# Stepwise mutation of a minibinder against a Hirschia STAS protein

The target was the sulfate transporter/antisigma-factor antagonist STAS from Hirschia.

Target sequence: MVEELATPQLEKIIQLESRLTGRAVDSLHLFLLEKSGTDDPILIDASEVTLIDTTAIQVLLSAEKECISREKQFQNNNMSSDFIGAMTTLGLANVVDRWRDGNV

Starting binder sequence: SNSEEEEEEDLEELKELAKRLEEGENSVIPSIFYLVMRFPELQARFSKKDPELMQAFKSGDLDKEARKEFAKILLEVIEEILN

Predicted starting complex, target first:
Amino acid sequence: MVEELATPQLEKIIQLESRLTGRAVDSLHLFLLEKSGTDDPILIDASEVTLIDTTAIQVLLSAEKECISREKQFQNNNMSSDFIGAMTTLGLANVVDRWRDGNV
Amino acid sequence: SNSEEEEEEDLEELKELAKRLEEGENSVIPSIFYLVMRFPELQARFSKKDPELMQAFKSGDLDKEARKEFAKILLEVIEEILN
Repeated sequence: MVEELATPQLEKIIQLESRLTGRAVDSLHLFLLEKSGTDDPILIDASEVTLIDTTAIQVLLSAEKECISREKQFQNNNMSSDFIGAMTTLGLANVVDRWRDGNV
Repeated sequence: SNSEEEEEEDLEELKELAKRLEEGENSVIPSIFYLVMRFPELQARFSKKDPELMQAFKSGDLDKEARKEFAKILLEVIEEILN
């Protein structure tokens, strides 16, 4: 049982798979839609991501927006260098900074 | 039909994903969720064994030990369907 409140709830962390393209994005999308119907925070670990496309990024941005609208925590502060690189190439460095700064 | 062949292929994929989850690879959870939600018979068989664990999985409430137990039961159910 996790009793530490100062750290993320480890059982609630959503570990992203390394290749977030195609069906993996559909799987992530459906999973986050189900989580959005609960009171649980959305806590993302992107440390293993090596490949990500724009649809996966859109799914994550939509999840953040939904969390904000429902006053739920969204966290994505453990991003791989490949994840950060992809976001930066797409012109989303401000989003990377927001995710990194908001959840340290 | 090709639907039945697709179901067997998806069940074999789900079996491999469940083995990875049992070994502690949590990154497979969204893919397992995606496939499980497409199989009402699998969900029904699982729920006969452990309805609360299936519900907790759907709600994303499985801790580390519960994920391993979920994977074990999932493997058992898949084998029952495939055999």

All structures and binding effects reported here were computed, not measured.

## Step 1

Binder isoleucine 29, which rested against target Phe31 from helix 2, was mutated to tyrosine. The mutation weakened predicted binding, and the starting design remained the current lead. No reliable bound arrangement emerged, possibly because the larger ring did not fit beside Phe31.

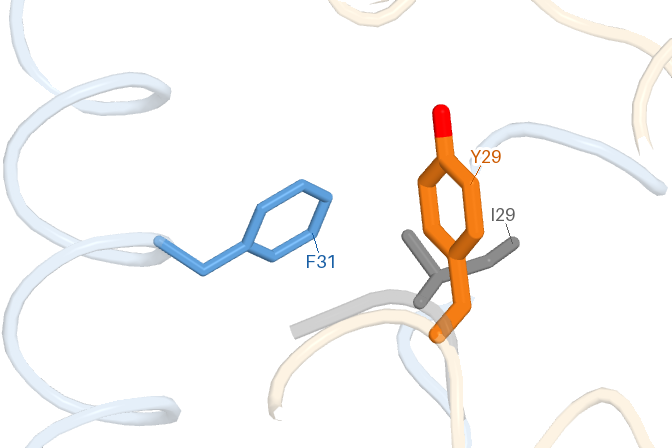
Isoleucine 29 (gray) to tyrosine (orange), with target Phe31 (blue). Here and below, any dashes link polar atoms that lie close in one sampled model; the text counts only contacts that most of the models share.

## Step 2

Binder asparagine 26, in helix 2 and grazing target Gln15, was mutated to lysine. This was predicted to favor binding and was kept. Lys26 hydrogen-bonded to the backbone of target Leu10 and Ile13, suggesting that a longer polar side chain reached this surface better.

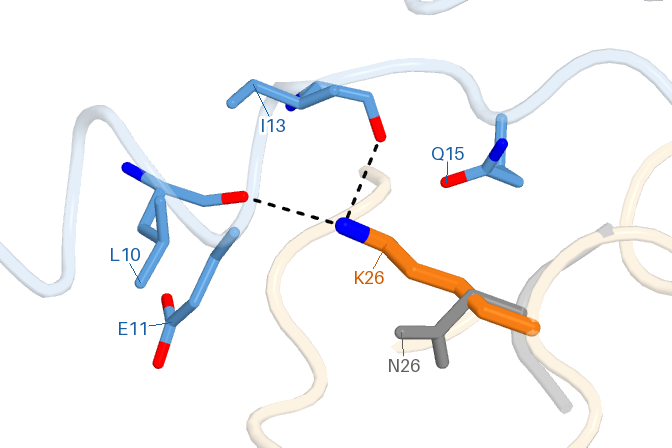
Asparagine 26 to lysine, with target Leu10, Glu11, Ile13 and Gln15.

## Step 3

Binder lysine 26, with its hydrogen bonds to the target backbone, was mutated to leucine. In predicted binding, this was a large setback, so lysine stayed. The binder could not be placed with confidence, perhaps because a hydrophobic group was a poor partner for exposed polar backbone.

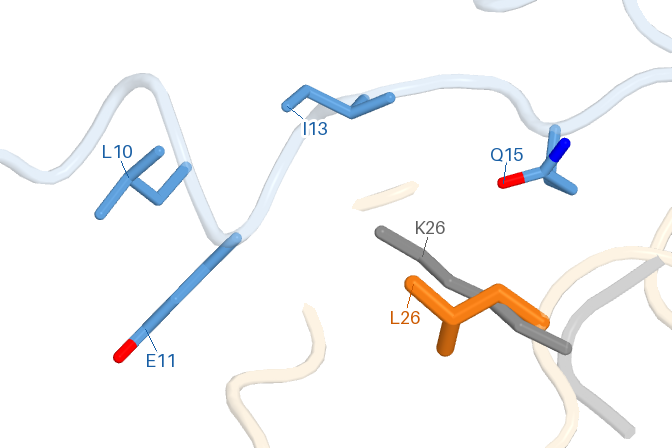
Lysine 26 to leucine, with target Leu10, Glu11, Ile13 and Gln15.

## Step 4

Binder isoleucine 29 was mutated to phenylalanine, and leucine 62 to tryptophan. Ile29 had contacted target Phe31, while Leu62, in a loop, had brushed target Glu11. The variant underperformed the current lead in modelled binding and was dropped. Its placement was uncertain. Crowding at position 29 would agree with the tyrosine result, but the tryptophan could also have been responsible.

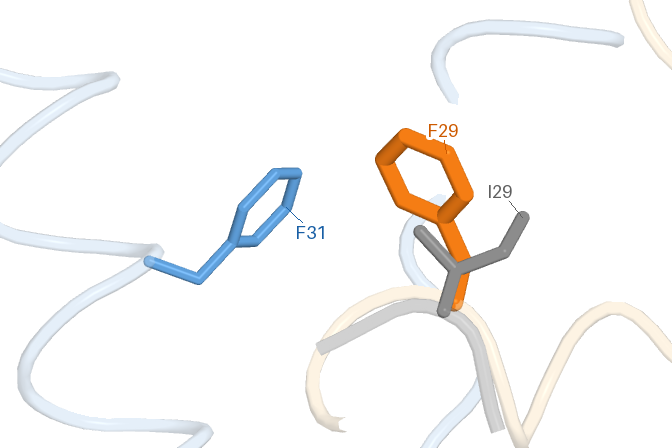
Isoleucine 29 to phenylalanine, with target Phe31.

## Step 5

In binder helix 2, tyrosine 34 was mutated to leucine, and leucine 35 to glutamine. Tyr34 had lain across target Arg23, Asp26, Ser27 and Leu30, while Leu35 had just reached Arg23. The pair lowered predicted affinity and was discarded. No dependable complex formed in the model. Losing the broad ring may have mattered, although the two effects were not separated.

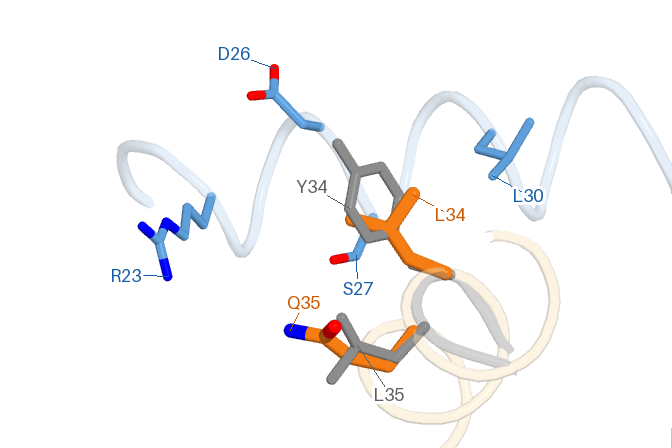
Tyrosine 34 to leucine and leucine 35 to glutamine, with target Arg23, Asp26, Ser27 and Leu30.

## Step 6

Binder glycine 60, a loop residue in faint contact with target Glu11, Lys12 and Lys35, was mutated to glutamine. The mutation was favorable for computed binding and was carried forward. Gln60 settled against target Phe31 and Lys35 and hydrogen-bonded to the latter, probably extending the interface where glycine had offered no side chain.

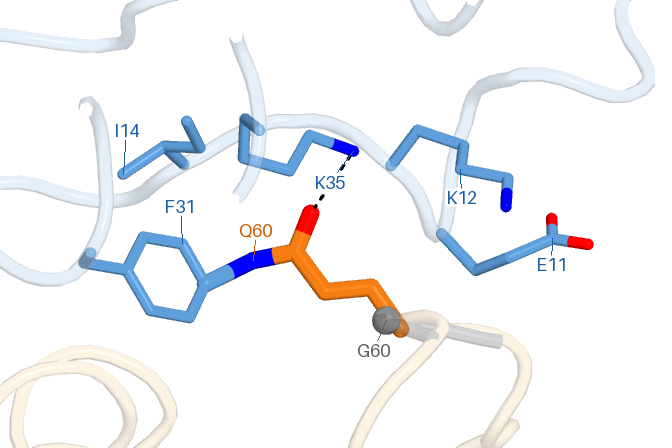
Glycine 60 to glutamine, with target Glu11, Lys12, Ile14, Phe31 and Lys35.

## Step 7

Binder phenylalanine 33, which met target Leu30, Phe31 and Glu34 from helix 2, was mutated to tyrosine. Predicted binding showed neither gain nor loss, and the current lead stood. Tyr33 kept the same partners, and binder Gln60 gained a hydrogen bond to the target Phe31 backbone. The ring common to both residues appeared to matter more than the hydroxyl.

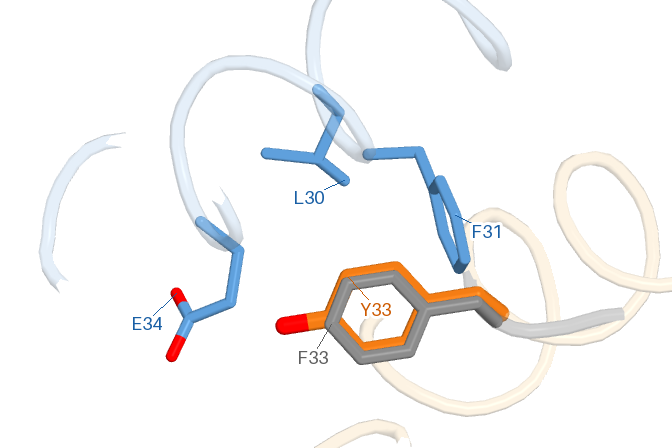
Phenylalanine 33 to tyrosine, with target Leu30, Phe31 and Glu34.

## Step 8

Binder proline 30, seated against target Ser27 and Phe31 in the helix 2 contact, was mutated to glutamine. The variant fell far short of the current lead in predicted binding and was rejected. Its binding mode was unresolved. A long polar side chain may have disrupted the close fit allowed by proline's compact ring.

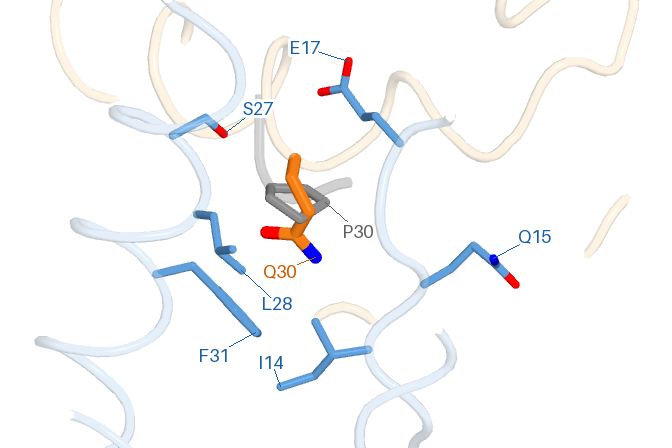
Proline 30 to glutamine, with target residues including Ser27 and Phe31.

## Step 9

Binder glutamine 60, which engaged target Phe31 and Lys35, was mutated to arginine. This made the binder much less attracted to the target in the model, so glutamine stayed. No trustworthy bound structure resulted, but repulsion between arginine and the positive Lys35 was a plausible cause.

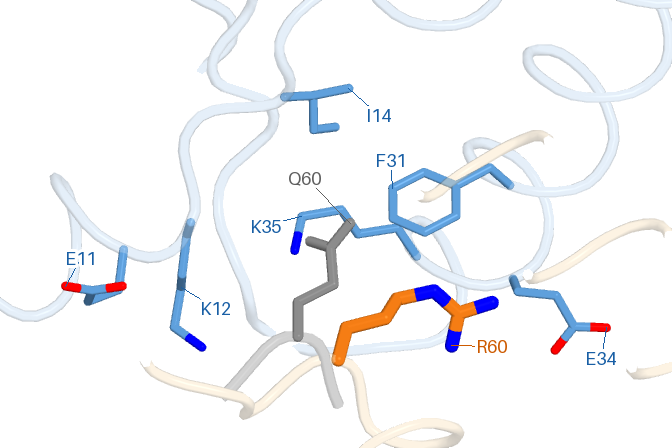
Glutamine 60 to arginine, with target residues including Lys12, Phe31 and Lys35.

## Step 10

Binder aspartate 63, a loop residue without stable target contact in the current lead, was mutated to serine. This favored predicted binding and was adopted. Ser63 only grazed target Glu11, while binder Gln60 gained a hydrogen bond to the target Phe31 backbone and binder Asp61 lost its salt bridge to target Lys12. Removing a negative charge near Glu11 may have eased repulsion.

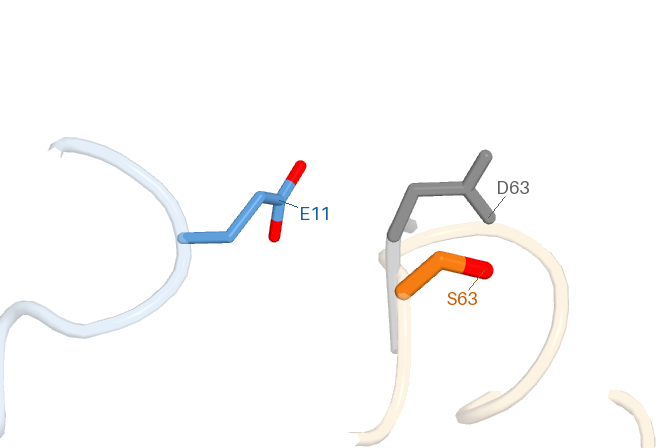
Aspartate 63 to serine, with target Glu11.

## Step 11

Binder phenylalanine 33 was mutated to tyrosine, and isoleucine 78 to valine. Phe33 had contacted target Leu30, Phe31 and Glu34, whereas Ile78, in helix 5, had no lasting target partner. In predicted binding the pair was an improvement, and both were kept. Neither position changed partners, so the contacts did not explain the gain. Tyrosine alone had been neutral in an earlier design, but valine was never tested alone, leaving the credit unassigned.

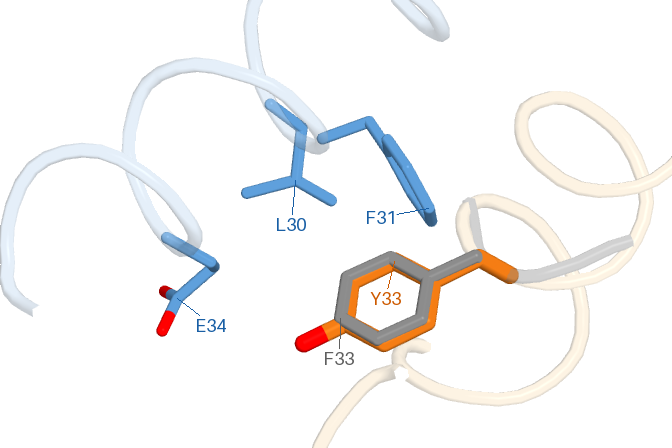
Phenylalanine 33 to tyrosine, with target Leu30, Phe31 and Glu34.

## Step 12

Binder isoleucine 81, in helix 5 and away from the target, was mutated to leucine. The variant roughly matched the current lead in modelled binding and was not kept. Leu81 also lay outside the interface, where so conservative a swap probably mattered little.

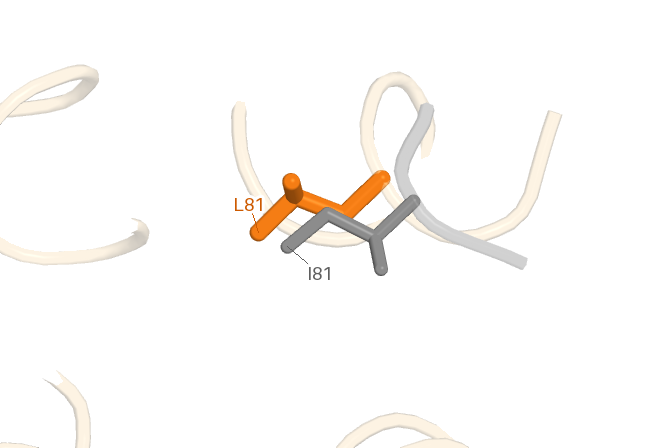
Isoleucine 81 to leucine, with no target residue nearby.

## Step 13

Binder glutamate 23, in helix 1 and without a regular target partner, was mutated to lysine. This left predicted affinity about the same, and glutamate stayed. The lysine found no partner either, presumably lying too far away for the charge reversal to matter.

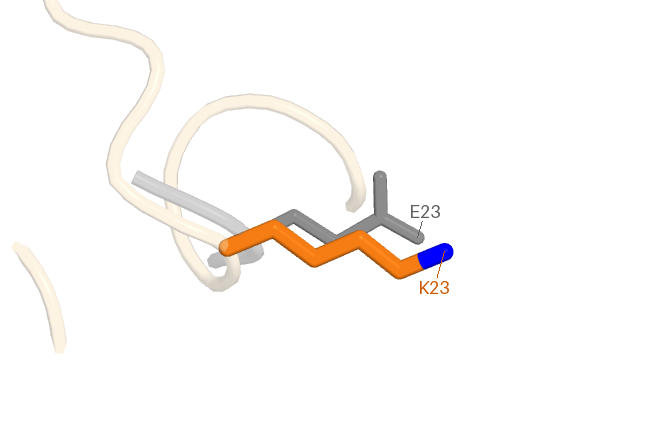
Glutamate 23 to lysine, with no target residue in range.

## Step 14

Binder aspartate 61, a loop residue that no longer held a stable target contact, was mutated to serine. The mutation was essentially neutral for computed binding and was not adopted. Ser61 was likewise unengaged; with the salt bridge already gone, there was probably little to lose.

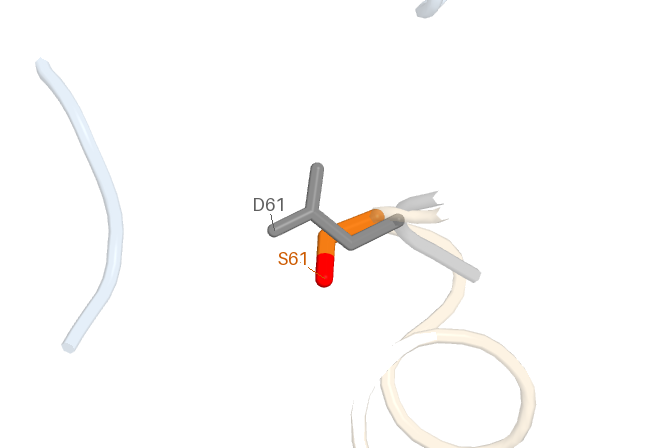
Aspartate 61 to serine, with no target residue nearby.

## Step 15

Binder tyrosine 34, spanning target Arg23, Asp26, Ser27 and Leu30, was mutated to alanine. For predicted binding this was a major loss, and tyrosine was retained. Ala34 reached only Ser27, binder Pro30 lost its contact with that serine, and binder Arg38 came close to the similarly charged target Arg23. The large ring probably both covered the target helix and held neighboring residues in position.

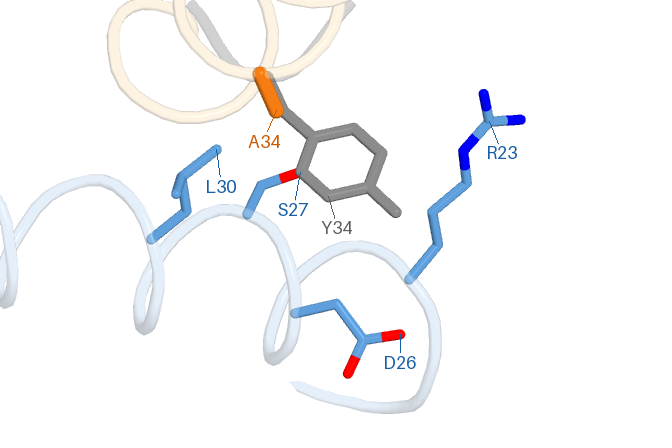
Tyrosine 34 to alanine, with target Arg23, Asp26, Ser27 and Leu30.

## Step 16

Binder glutamate 8, in helix 1 and clear of the target, was mutated to arginine. The variant was about level with the current lead in predicted binding and was set aside. Arg8 also stayed clear, which likely made its charge unimportant.

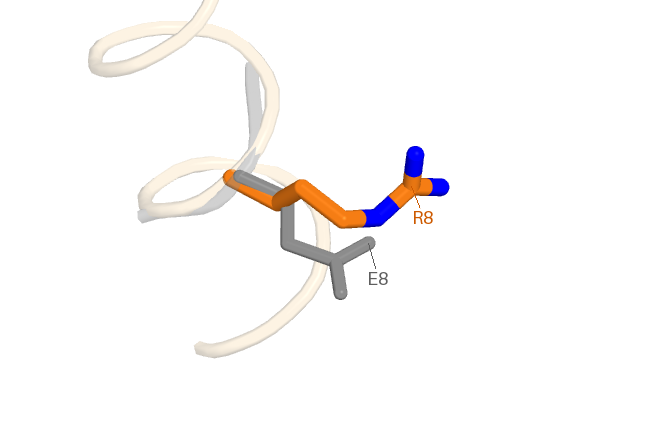
Glutamate 8 to arginine, with no target residue in range.

## Step 17

Binder lysine 48, in helix 3 and outside the interface, was mutated to glutamate. Modelled binding became no appreciably tighter or looser, and the current lead stood. The glutamate formed no persistent target contact, so distance again seemed the explanation.

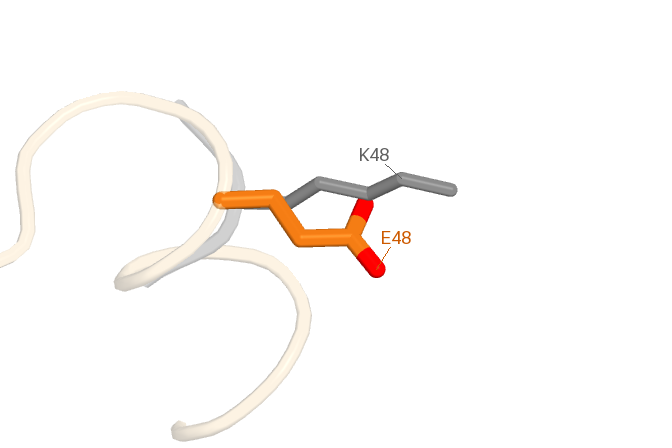
Lysine 48 to glutamate, with no target residue nearby.

## Step 18

Binder lysine 26, by now hydrogen-bonded to the target Ile13 backbone and resting on target Gln15, was mutated to glutamate. This was roughly neutral for predicted binding, and lysine stayed. Glu26 merely brushed Gln15, suggesting that length and polarity mattered more in this design than positive charge or the backbone hydrogen bond.

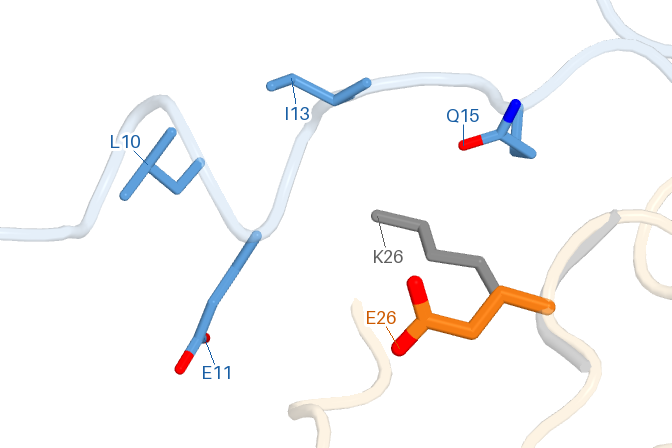
Lysine 26 to glutamate, with target Leu10, Glu11, Ile13 and Gln15.

## Step 19

Binder glutamate 13, which formed a salt bridge from helix 1 to target Arg23, was mutated to valine. In predicted binding this was a steep decline, and the mutation was rejected. Val13 made no stable target contact, pointing to the lost charge pair as the likely cause.

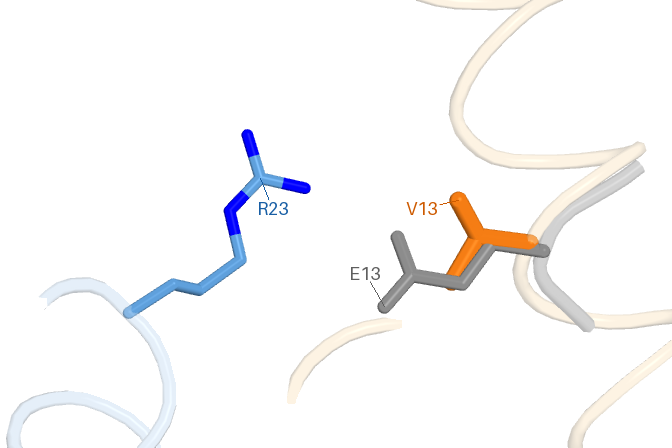
Glutamate 13 to valine, with target Arg23.

## Final design and target preferences

The best design carried asparagine 26 to lysine, phenylalanine 33 to tyrosine, glycine 60 to glutamine, aspartate 63 to serine and isoleucine 78 to valine. It was predicted to bind far better than the starting design, with a confidently modelled interface.

Final binder sequence: SNSEEEEEEDLEELKELAKRLEEGEKSVIPSIYYLVMRFPELQARFSKKDPELMQAFKSQDLSKEARKEFAKILLEVVEEILN

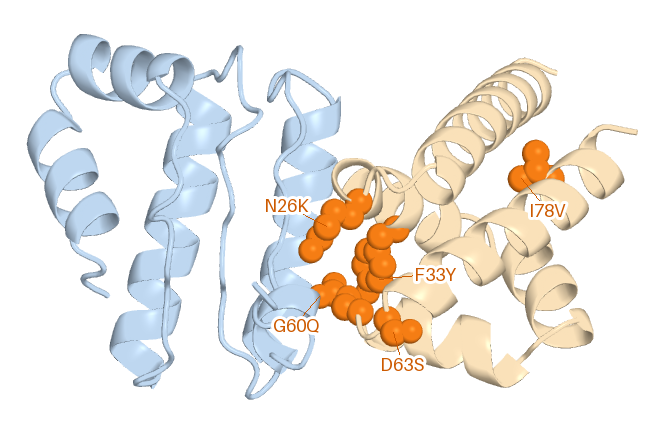
The final complex, with the target pale blue, the binder pale orange and the mutated side chains as orange spheres.

The predictions favored a binder whose helix 2 fitted closely against the target's helical surface from Arg23 to Lys35. This meant aliphatic Ile29 and compact Pro30 against target Phe31, either phenylalanine or tyrosine at binder position 33, and a broad tyrosine ring at 34.

Around this core, they favored an acidic residue at binder position 13 opposite target Arg23, a long polar residue at 26, neutral glutamine at 60 and uncharged serine at 63. Binder Ser27, Ser31 and Arg67 also contacted the target but were never varied.

Predicted binding suffered with an aromatic ring at binder position 29, glutamine at 30, a truncated side chain at 34, hydrophobic residues at 13 or 26, or arginine at 60 near target Lys35. Charge reversals away from the interface offered no predicted benefit.